Reading the interface between a nanobody and a response regulator

The target was a two-component system response regulator from Micrococcales, possibly just one domain of that protein.

Target sequence: MADREVELTAREFALLEAFVEHPEQVLSREQLLGMVWDMDFDPGSNVVDVFVRSLRSKIGSERIVTVRGVGYRLRG

Starting nanobody: DVQLVESGGGLVQPGGSLRLSCAASESISGVRFMAWYRQGPGEQRELVAVIFDPPRAVYADSVKGRFTISRDNAKNMVYLLMSNLRPEDTAVYYCNRRNAPPWGQGTQVTVSS

The predicted pose of the binder on its target:
Amino acid sequence: MADREVELTAREFALLEAFVEHPEQVLSREQLLGMVWDMDFDPGSNVVDVFVRSLRSKIGSERIVTVRGVGYRLRG
Amino acid sequence: DVQLVESGGGLVQPGGSLRLSCAASESISGVRFMAWYRQGPGEQRELVAVIFDPPRAVYADSVKGRFTISRDNAKNMVYLLMSNLRPEDTAVYYCNRRNAPPWGQGTQVTVSS
């Protein structure tokens, strides 16, 4: 296994896929819930934040930017 | 605009190997990530692998352990080494730096006995 390979869960991969499809765009928590969790309302949980933190730890924290009050963005 | 040219596809038997290449018309030094996608007959284009700079590689579950993505910034190339190929890997493979148009013509991979 190459030293550079990163293992993602299915949900983490779906989150990365959402970001890769929208490089340099700020995606809100609501948008990410719809795209990755197929939710049409916010259940009041921090599930998006939890998975973003997990993804950051695996691909490098600098690659996903938090935009306060708005959402998250993948650096392109 | 950056032009992306995929090559290296072909017809192989199950269990075979191929190396796909993606040539970029401009420098990819400093491009934070590059990706391979594939689109099978009648299917939507799906993400196969991502390579970041500095290098970290991420793979779809369907290809983990069989495919290896890499990049050579000096040559402006991205590669996908495919091993232990299966019929379900049959698709047109595309590379892209931004997951947005324009897309190249892609390179056909056909895995058939």
């Amino acid at each position: 296994m190459a030293d550079r390979e990163v293992e993602l869960t299915a949900r983490e991969f779906a989150l990365l896929e959402a970001f890769v499809e929208h490089p340099e765009q700020v995606l809100s928590r609501e948008q990410l819930l719809g795209m990755v969790w197929d939710m049409d309302f916010d259940p009041g949980s921090n599930v998006v934040d939890v998975f973003v933190r997990s993804l950051r730890s695996k691909i490098g924290s600098e690659r996903i930017v938090t935009v306060r009050g708005v959402g998250y963005r993948l650096r392109g | 605009d950056v032009q992306l040219v995929e090559s290296g596809g072909g017809l192989v038997q199950p269990g075979g190997s191929l190396r796909l290449s993606c040539a970029a018309s401009e420098s990819i030094s400093g491009v934070r990530f590059m990706a391979w996608y594939r689109q099978g007959p009648g299917e939507q284009r799906e993400l196969v692998a991502v390579i970041f700079d500095p290098p970290r590689a991420v793979y779809a579950d369907s290809v983990k352990g069989r495919f290896t993505i890499s990049r050579d910034n000096a040559k402006n190339m991205v590669y996908l080494l495919m091993s232990n190929l299966r019929p379900e890997d049959t698709a047109v493979y595309y590379c892209n730096r931004r997951n947005a148009p324009p897309w190249g013509q892609g390179t056909q991979v056909t895995v058939s006995s």

Both chains are numbered sequentially, without an antibody numbering scheme. The site comprised a hydrophobic patch (target V6, L8, F13, L16, V20, I59 and L74) bordered by charged residues, including E7, E21, R63 and R75. The nanobody's CDR2 paired its backbone with target R4 and V6, while CDR1 lay near the target's C-terminus and CDR3 near V20 to P23. All structures and binding outcomes here came from a computer model, and none was measured. Swaps always refer to nanobody residues, and each variant was built on the running best and compared with it.

1. F33->Y + V58->W made the nanobody far less likely to bind, by the model. F33 in CDR1 had rested on target V20, P23, L74 and G76, and V58 in CDR2 on target L8, F13 and L16. The variant had no reliable pose. An added hydroxyl or a bulky indole may have fitted these nonpolar surfaces poorly, but their effects could not be separated.

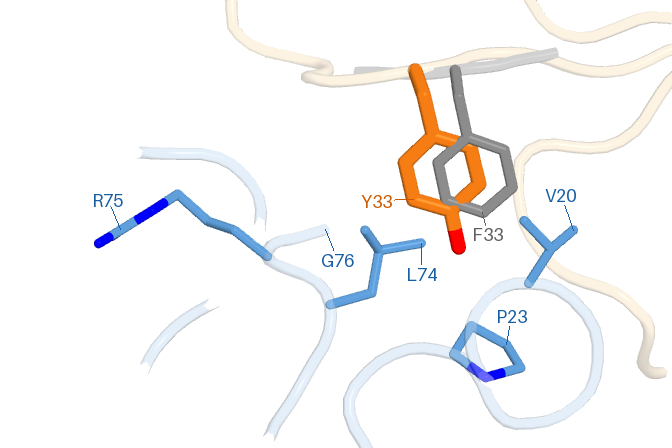
F33->Y is shown near target V20, P23 and L74, with the old side chain gray, the new one orange and target residues blue. In every panel, a dashed line is a polar contact in that particular model; the description keeps to bonds found in a majority of the models.

2. R32->Y + F33->D + N99->R was predicted to be harmful. In CDR1, R32 had lain against target R75 and G76, and in CDR3, N99 had hydrogen-bonded to the backbone of target V20. The model could not place this variant with confidence. Putting a carboxylate into F33's hydrophobic surroundings was a plausible cause, though an untested one on its own.

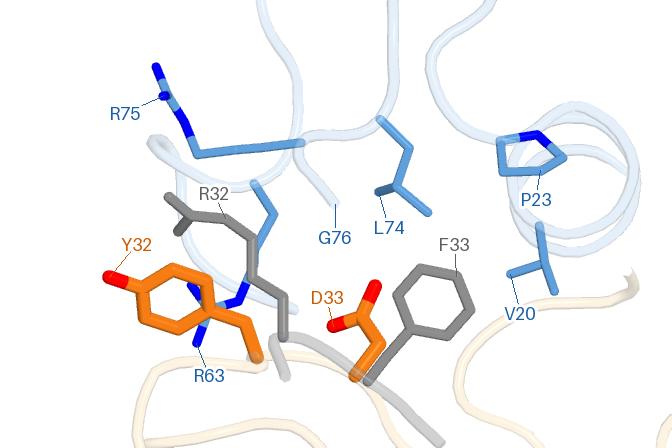
F33->D and R32->Y are shown with target V20, L74, R75 and G76.

3. With R32->Q + R56->K + N99->L, the modelled interaction got stronger. Q32 still touched target R75 and G76, without the like-charge pairing. In CDR2, K56 kept the contact with target V6 and the hydrogen bond to K58's backbone, added packing on I59, and no longer crowded R63 with positive charge. L99 kept only the contact with target E21. Reduced repulsion may have helped, but no single swap could be credited. This became the running best.

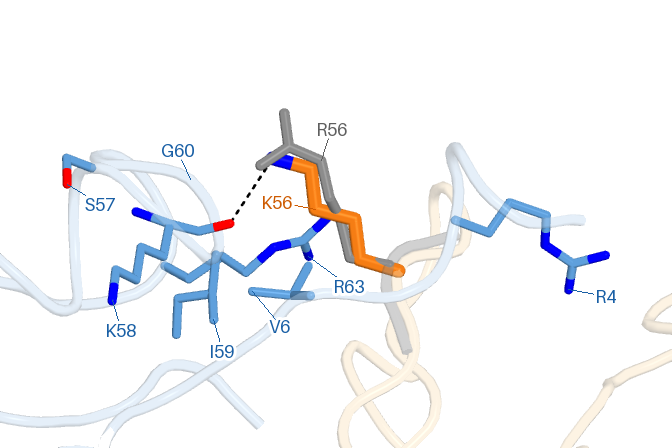
R56->K is shown with target V6, K58, I59 and R63.

4. F52->Y + P55->S, both in CDR2, underperformed badly in silico. F52 had packed against target I59 and R63, whereas P55 only grazed R4. No dependable pose emerged. Suspicion fell more naturally on position 52, where a hydroxyl might have lacked room or a partner.

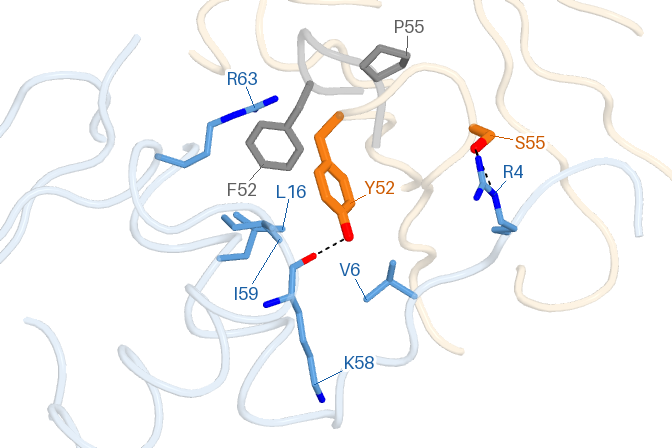
F52->Y and P55->S are shown with target R4, I59 and R63.

5. F52->V + R98->I was far inferior by the score. It removed both the ring lying on target I59 and R63 and the CDR3 arginine lying on P23, and the model found no convincing arrangement. Valine was probably too short to cover the same surface, although the CDR3 swap may have contributed.

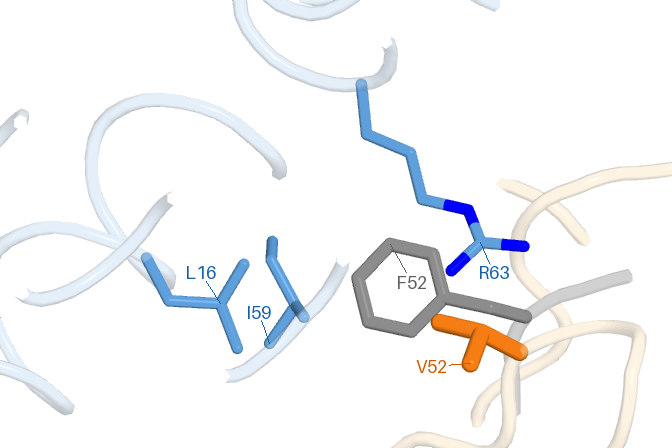
F52->V is shown with target L16, I59 and R63.

6. P54->D was predicted to be helpful. This CDR2 proline had offered target R63 only a backbone hydrogen bond, whereas the aspartate formed a salt bridge with it. Neighboring nanobody D53 also exchanged its backbone bond to R63 for a salt bridge. Two carboxylates around one arginine apparently outweighed the loss of Q32's packing on target R75 and K56's bond to target K58. This lone swap was carried forward.

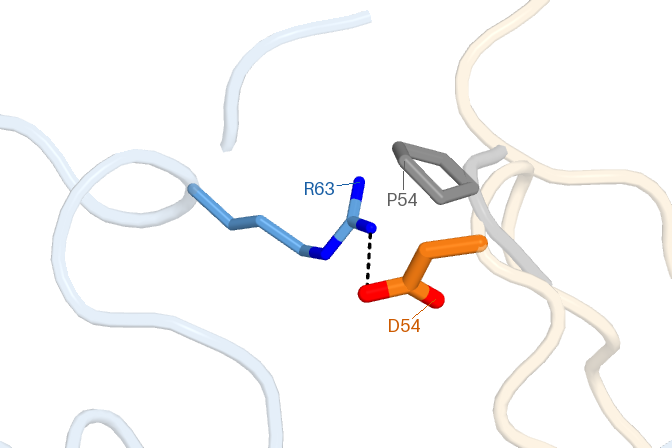
P54->D is shown beside target R63.

7. F52->D + Y59->W + L99->G left binding much less likely, by the model. Besides F52's packing, the swaps put at stake CDR2 Y59's hydrogen bond to target D3 and contact with E5, and L99's contacts with target V20 and E21. The resulting pose was uncertain. Aspartate at 52 might have complemented R63's charge, but it would have made a poor cover for I59.

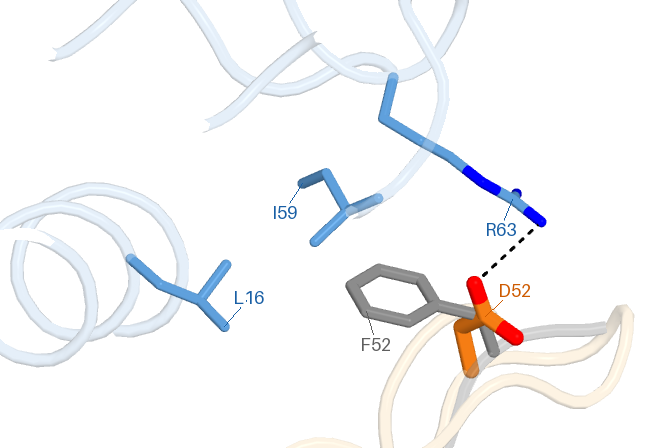
F52->D is shown with target L16, I59 and R63.

8. P55->F + L99->I was predicted to be harmless, with no clear gain. F55 kept the backbone pairing with target R4 and reached M1, and I99 touched target V20 and E21 as leucine had. Nanobody Q32 traded packing on G76 for hydrogen bonds to the backbone of target R75 and G76. Both swapped positions seemed to have some latitude, and the running best stayed unchanged.

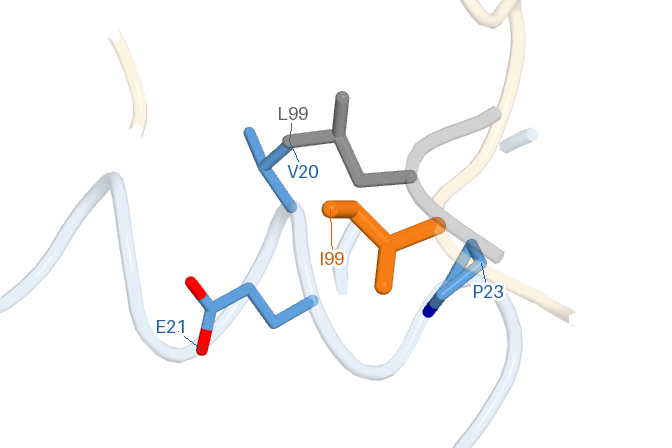
L99->I is shown with target V20, E21 and P23.

9. The modelled interaction got much weaker with F33->K + V58->D + A100->D. F33 had covered target V20 and L74, V58 had sat among L8, F13 and L16, and A100 in CDR3 had merely brushed P23. No trustworthy pose remained. Charged groups are costly to strip of water, which probably counted against the swaps at the two hydrophobic contacts.

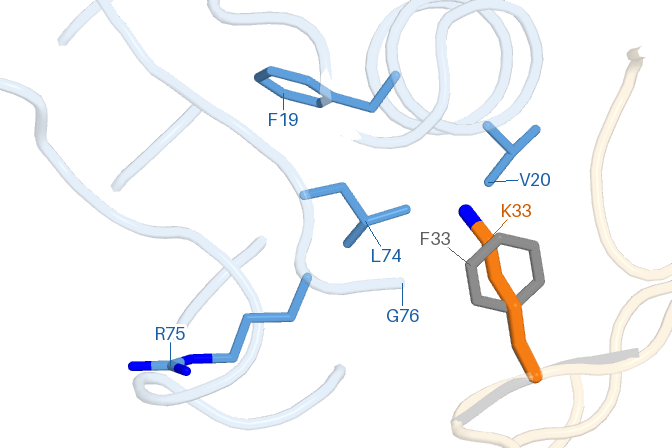
F33->K is shown with target V20, L74 and G76, with the variant laid onto the earlier design's pose.

10. P55->E + V58->D was predicted to be very harmful, and the model again failed to settle on a pose. P55 had bonded to target R4 through its backbone, while V58 had used its side chain to meet L8, F13 and L16. A carboxylate in that nonpolar patch was the likelier problem, though it was never tried alone.

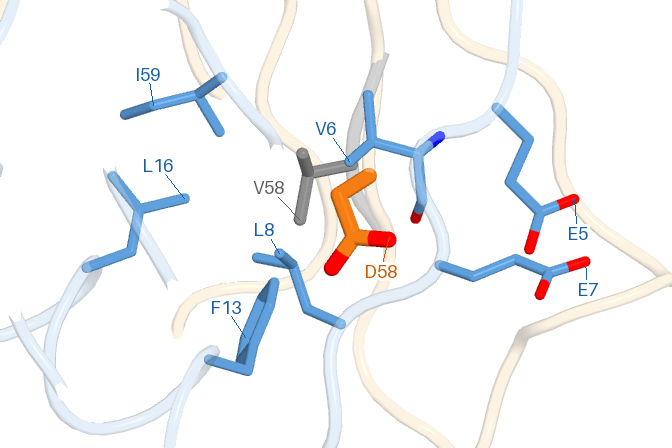
V58->D is shown with target L8, F13 and L16.

11. F52->Y + V58->H proved greatly inferior by the score. Both swaps brought polar atoms to CDR2 packing sites, one facing target I59 and R63 and the other facing L8, F13 and L16. With no well-defined pose to inspect, either or both could have been responsible.

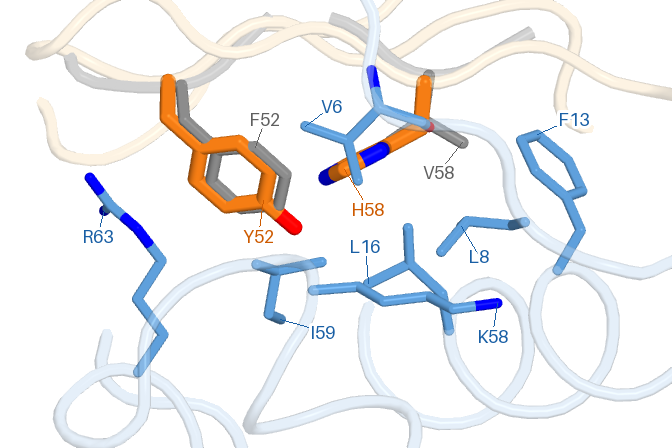
V58->H and F52->Y are shown with target L8, F13, L16, I59 and R63.

12. Q32->K + P55->G outperformed the running best in silico and replaced it. Q32 had hydrogen-bonded to target R63 and touched G76, whereas K32 lay along R75 and G76. Nanobody F33 regained contact with G76, and G55 lost the backbone pairing with target R4. Better packing at the C-terminus or a more flexible CDR2 turn might have helped. A positive charge was evidently acceptable at 32, which cautioned against attributing the third variant's gain to charge removal there.

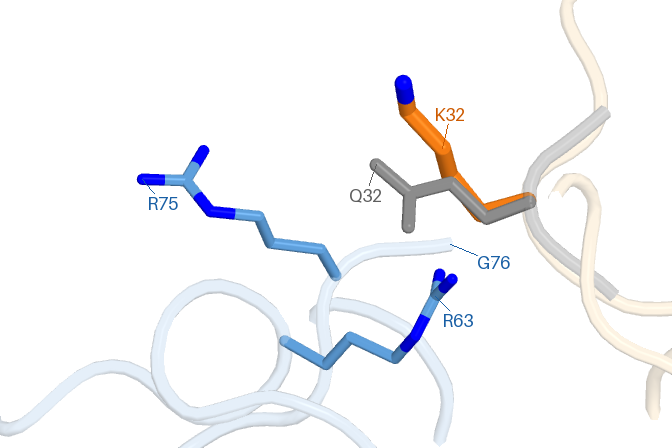
Q32->K is shown with target R63, R75 and G76.

13. A57->T + L99->N + A100->Q left the modelled interaction about the same and was not kept. T57 in CDR2 preserved the pairing with target R4 and V6, as expected for bonds made by the backbone. N99 lost the contact with target E21, Q100 only skimmed P23 and Q25, and framework L47 gained a backbone hydrogen bond to target E17.

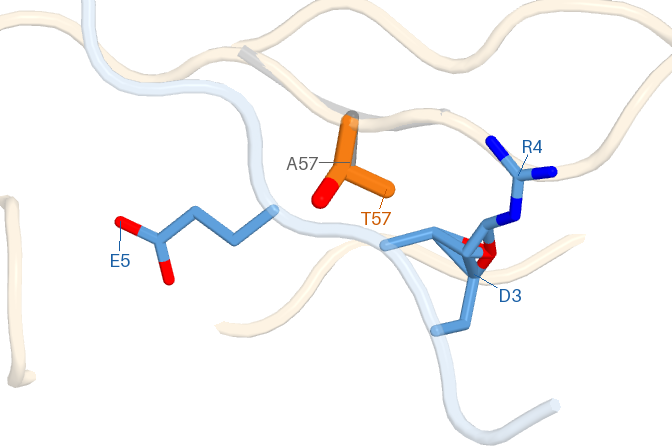
A57->T is shown with target D3, R4 and E5.

14. F52->I on its own made binding far less likely, by the model. Isoleucine kept the contact with target I59 but lost R63. Nanobody F33 left target V20 and G76 and picked up R63, while K32 lost target R75 and L99 gained V20. Hydrophobicity alone was therefore not enough at 52. The flat phenyl ring probably both supported the arginine and helped seat CDR1.

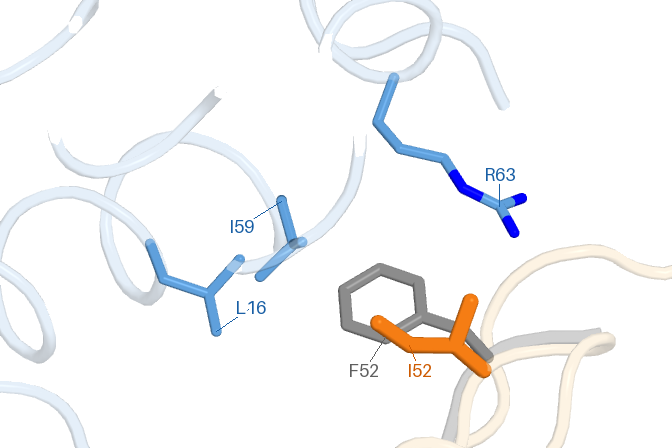
F52->I is shown with target L16, I59 and R63.

15. R97->G + L99->R, both in CDR3, was superior by the score and became the running best. Position 97 scarcely touched target P23 before or after, and R99 made no lasting contact where leucine had met E21. The gains lay elsewhere: nanobody R98 left target P23 for a salt bridge with E24, framework Y37 packed on E21, and L47 made a backbone hydrogen bond to E17. The benefit was presumably indirect, perhaps through a repositioned loop.

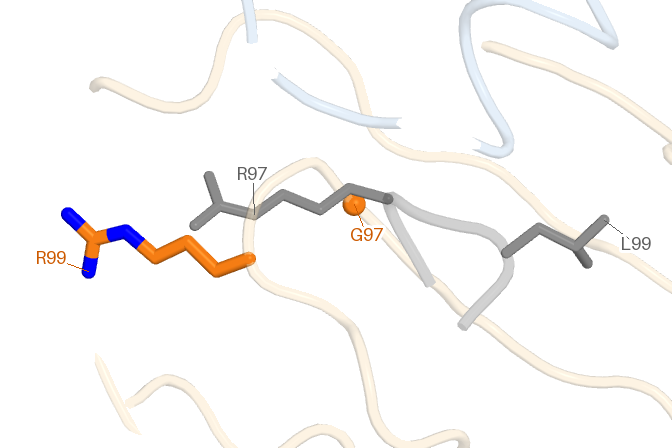
L99->R and R97->G are shown with the old binder laid onto the new pose and no target residue close enough to draw.

16. With D53->L, the modelled interaction got weaker. The CDR2 salt bridge to target R63 disappeared, and leucine found no steady partner. Nanobody K56 lost target I59 and sat near the like charge of R63, and R98 lost its bridge to E24, although F33 gained P23. The aspartate seemed to matter both as a direct partner and as a buffer between positive charges. The swap was dropped.

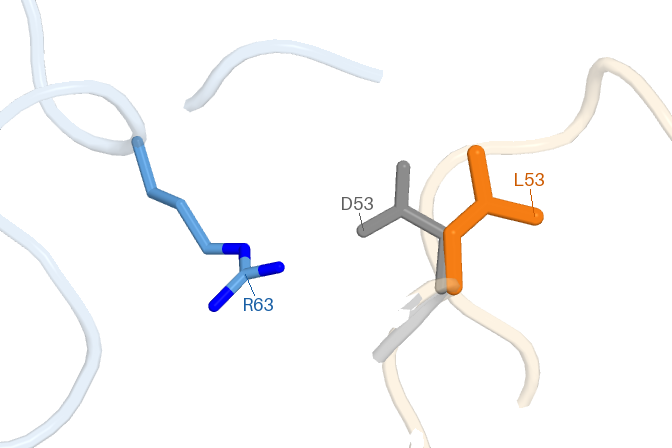
D53->L is shown beside target R63.

The best design overall was variant 15, which carried R32->K + P54->D + P55->G + R56->K + R97->G + N99->R relative to the start. It far outperformed the starting nanobody in silico, and its interface was predicted with confidence.

Final nanobody: DVQLVESGGGLVQPGGSLRLSCAASESISGVKFMAWYRQGPGEQRELVAVIFDDGKAVYADSVKGRFTISRDNAKNMVYLLMSNLRPEDTAVYYCNGRRAPPWGQGTQVTVSS

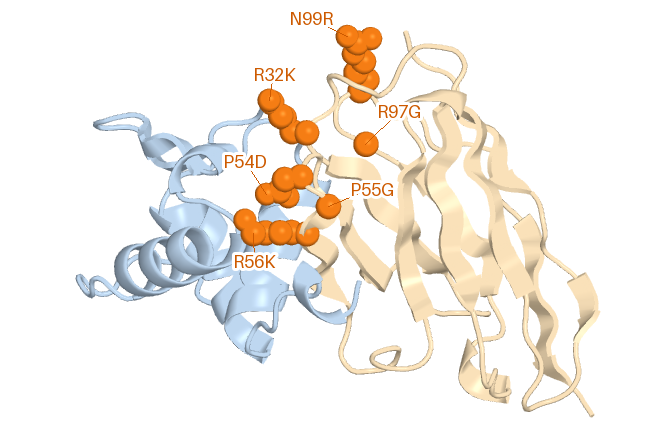
The whole final complex is shown with the target pale blue, the binder pale orange and the side chains that differ from the start as orange spheres.

For this target, the predictions favored a nonpolar center with matched charges around it. The clearest preferences were phenylalanine at nanobody 52, against target I59 and R63, and aspartates at 53 and 54, paired with R63. They also favored keeping F33 on target V20 and L74 and a compact V58 on L8, F13 and L16, though those two were only changed alongside other swaps.

The best model further used backbone pairing from nanobody 57 to target R4 and V6, lysines packing at 32 and 56, framework Y37 on target E21 and L47 and A60 on F13, and salt bridges from K64 to target E7 and R98 to E24. Positions 55 and 99 accepted varied side chains. The predictions argued against losing the phenyl ring at 52 or the charge at 53, and, less conclusively, against polar, charged or larger side chains at 33 and 58.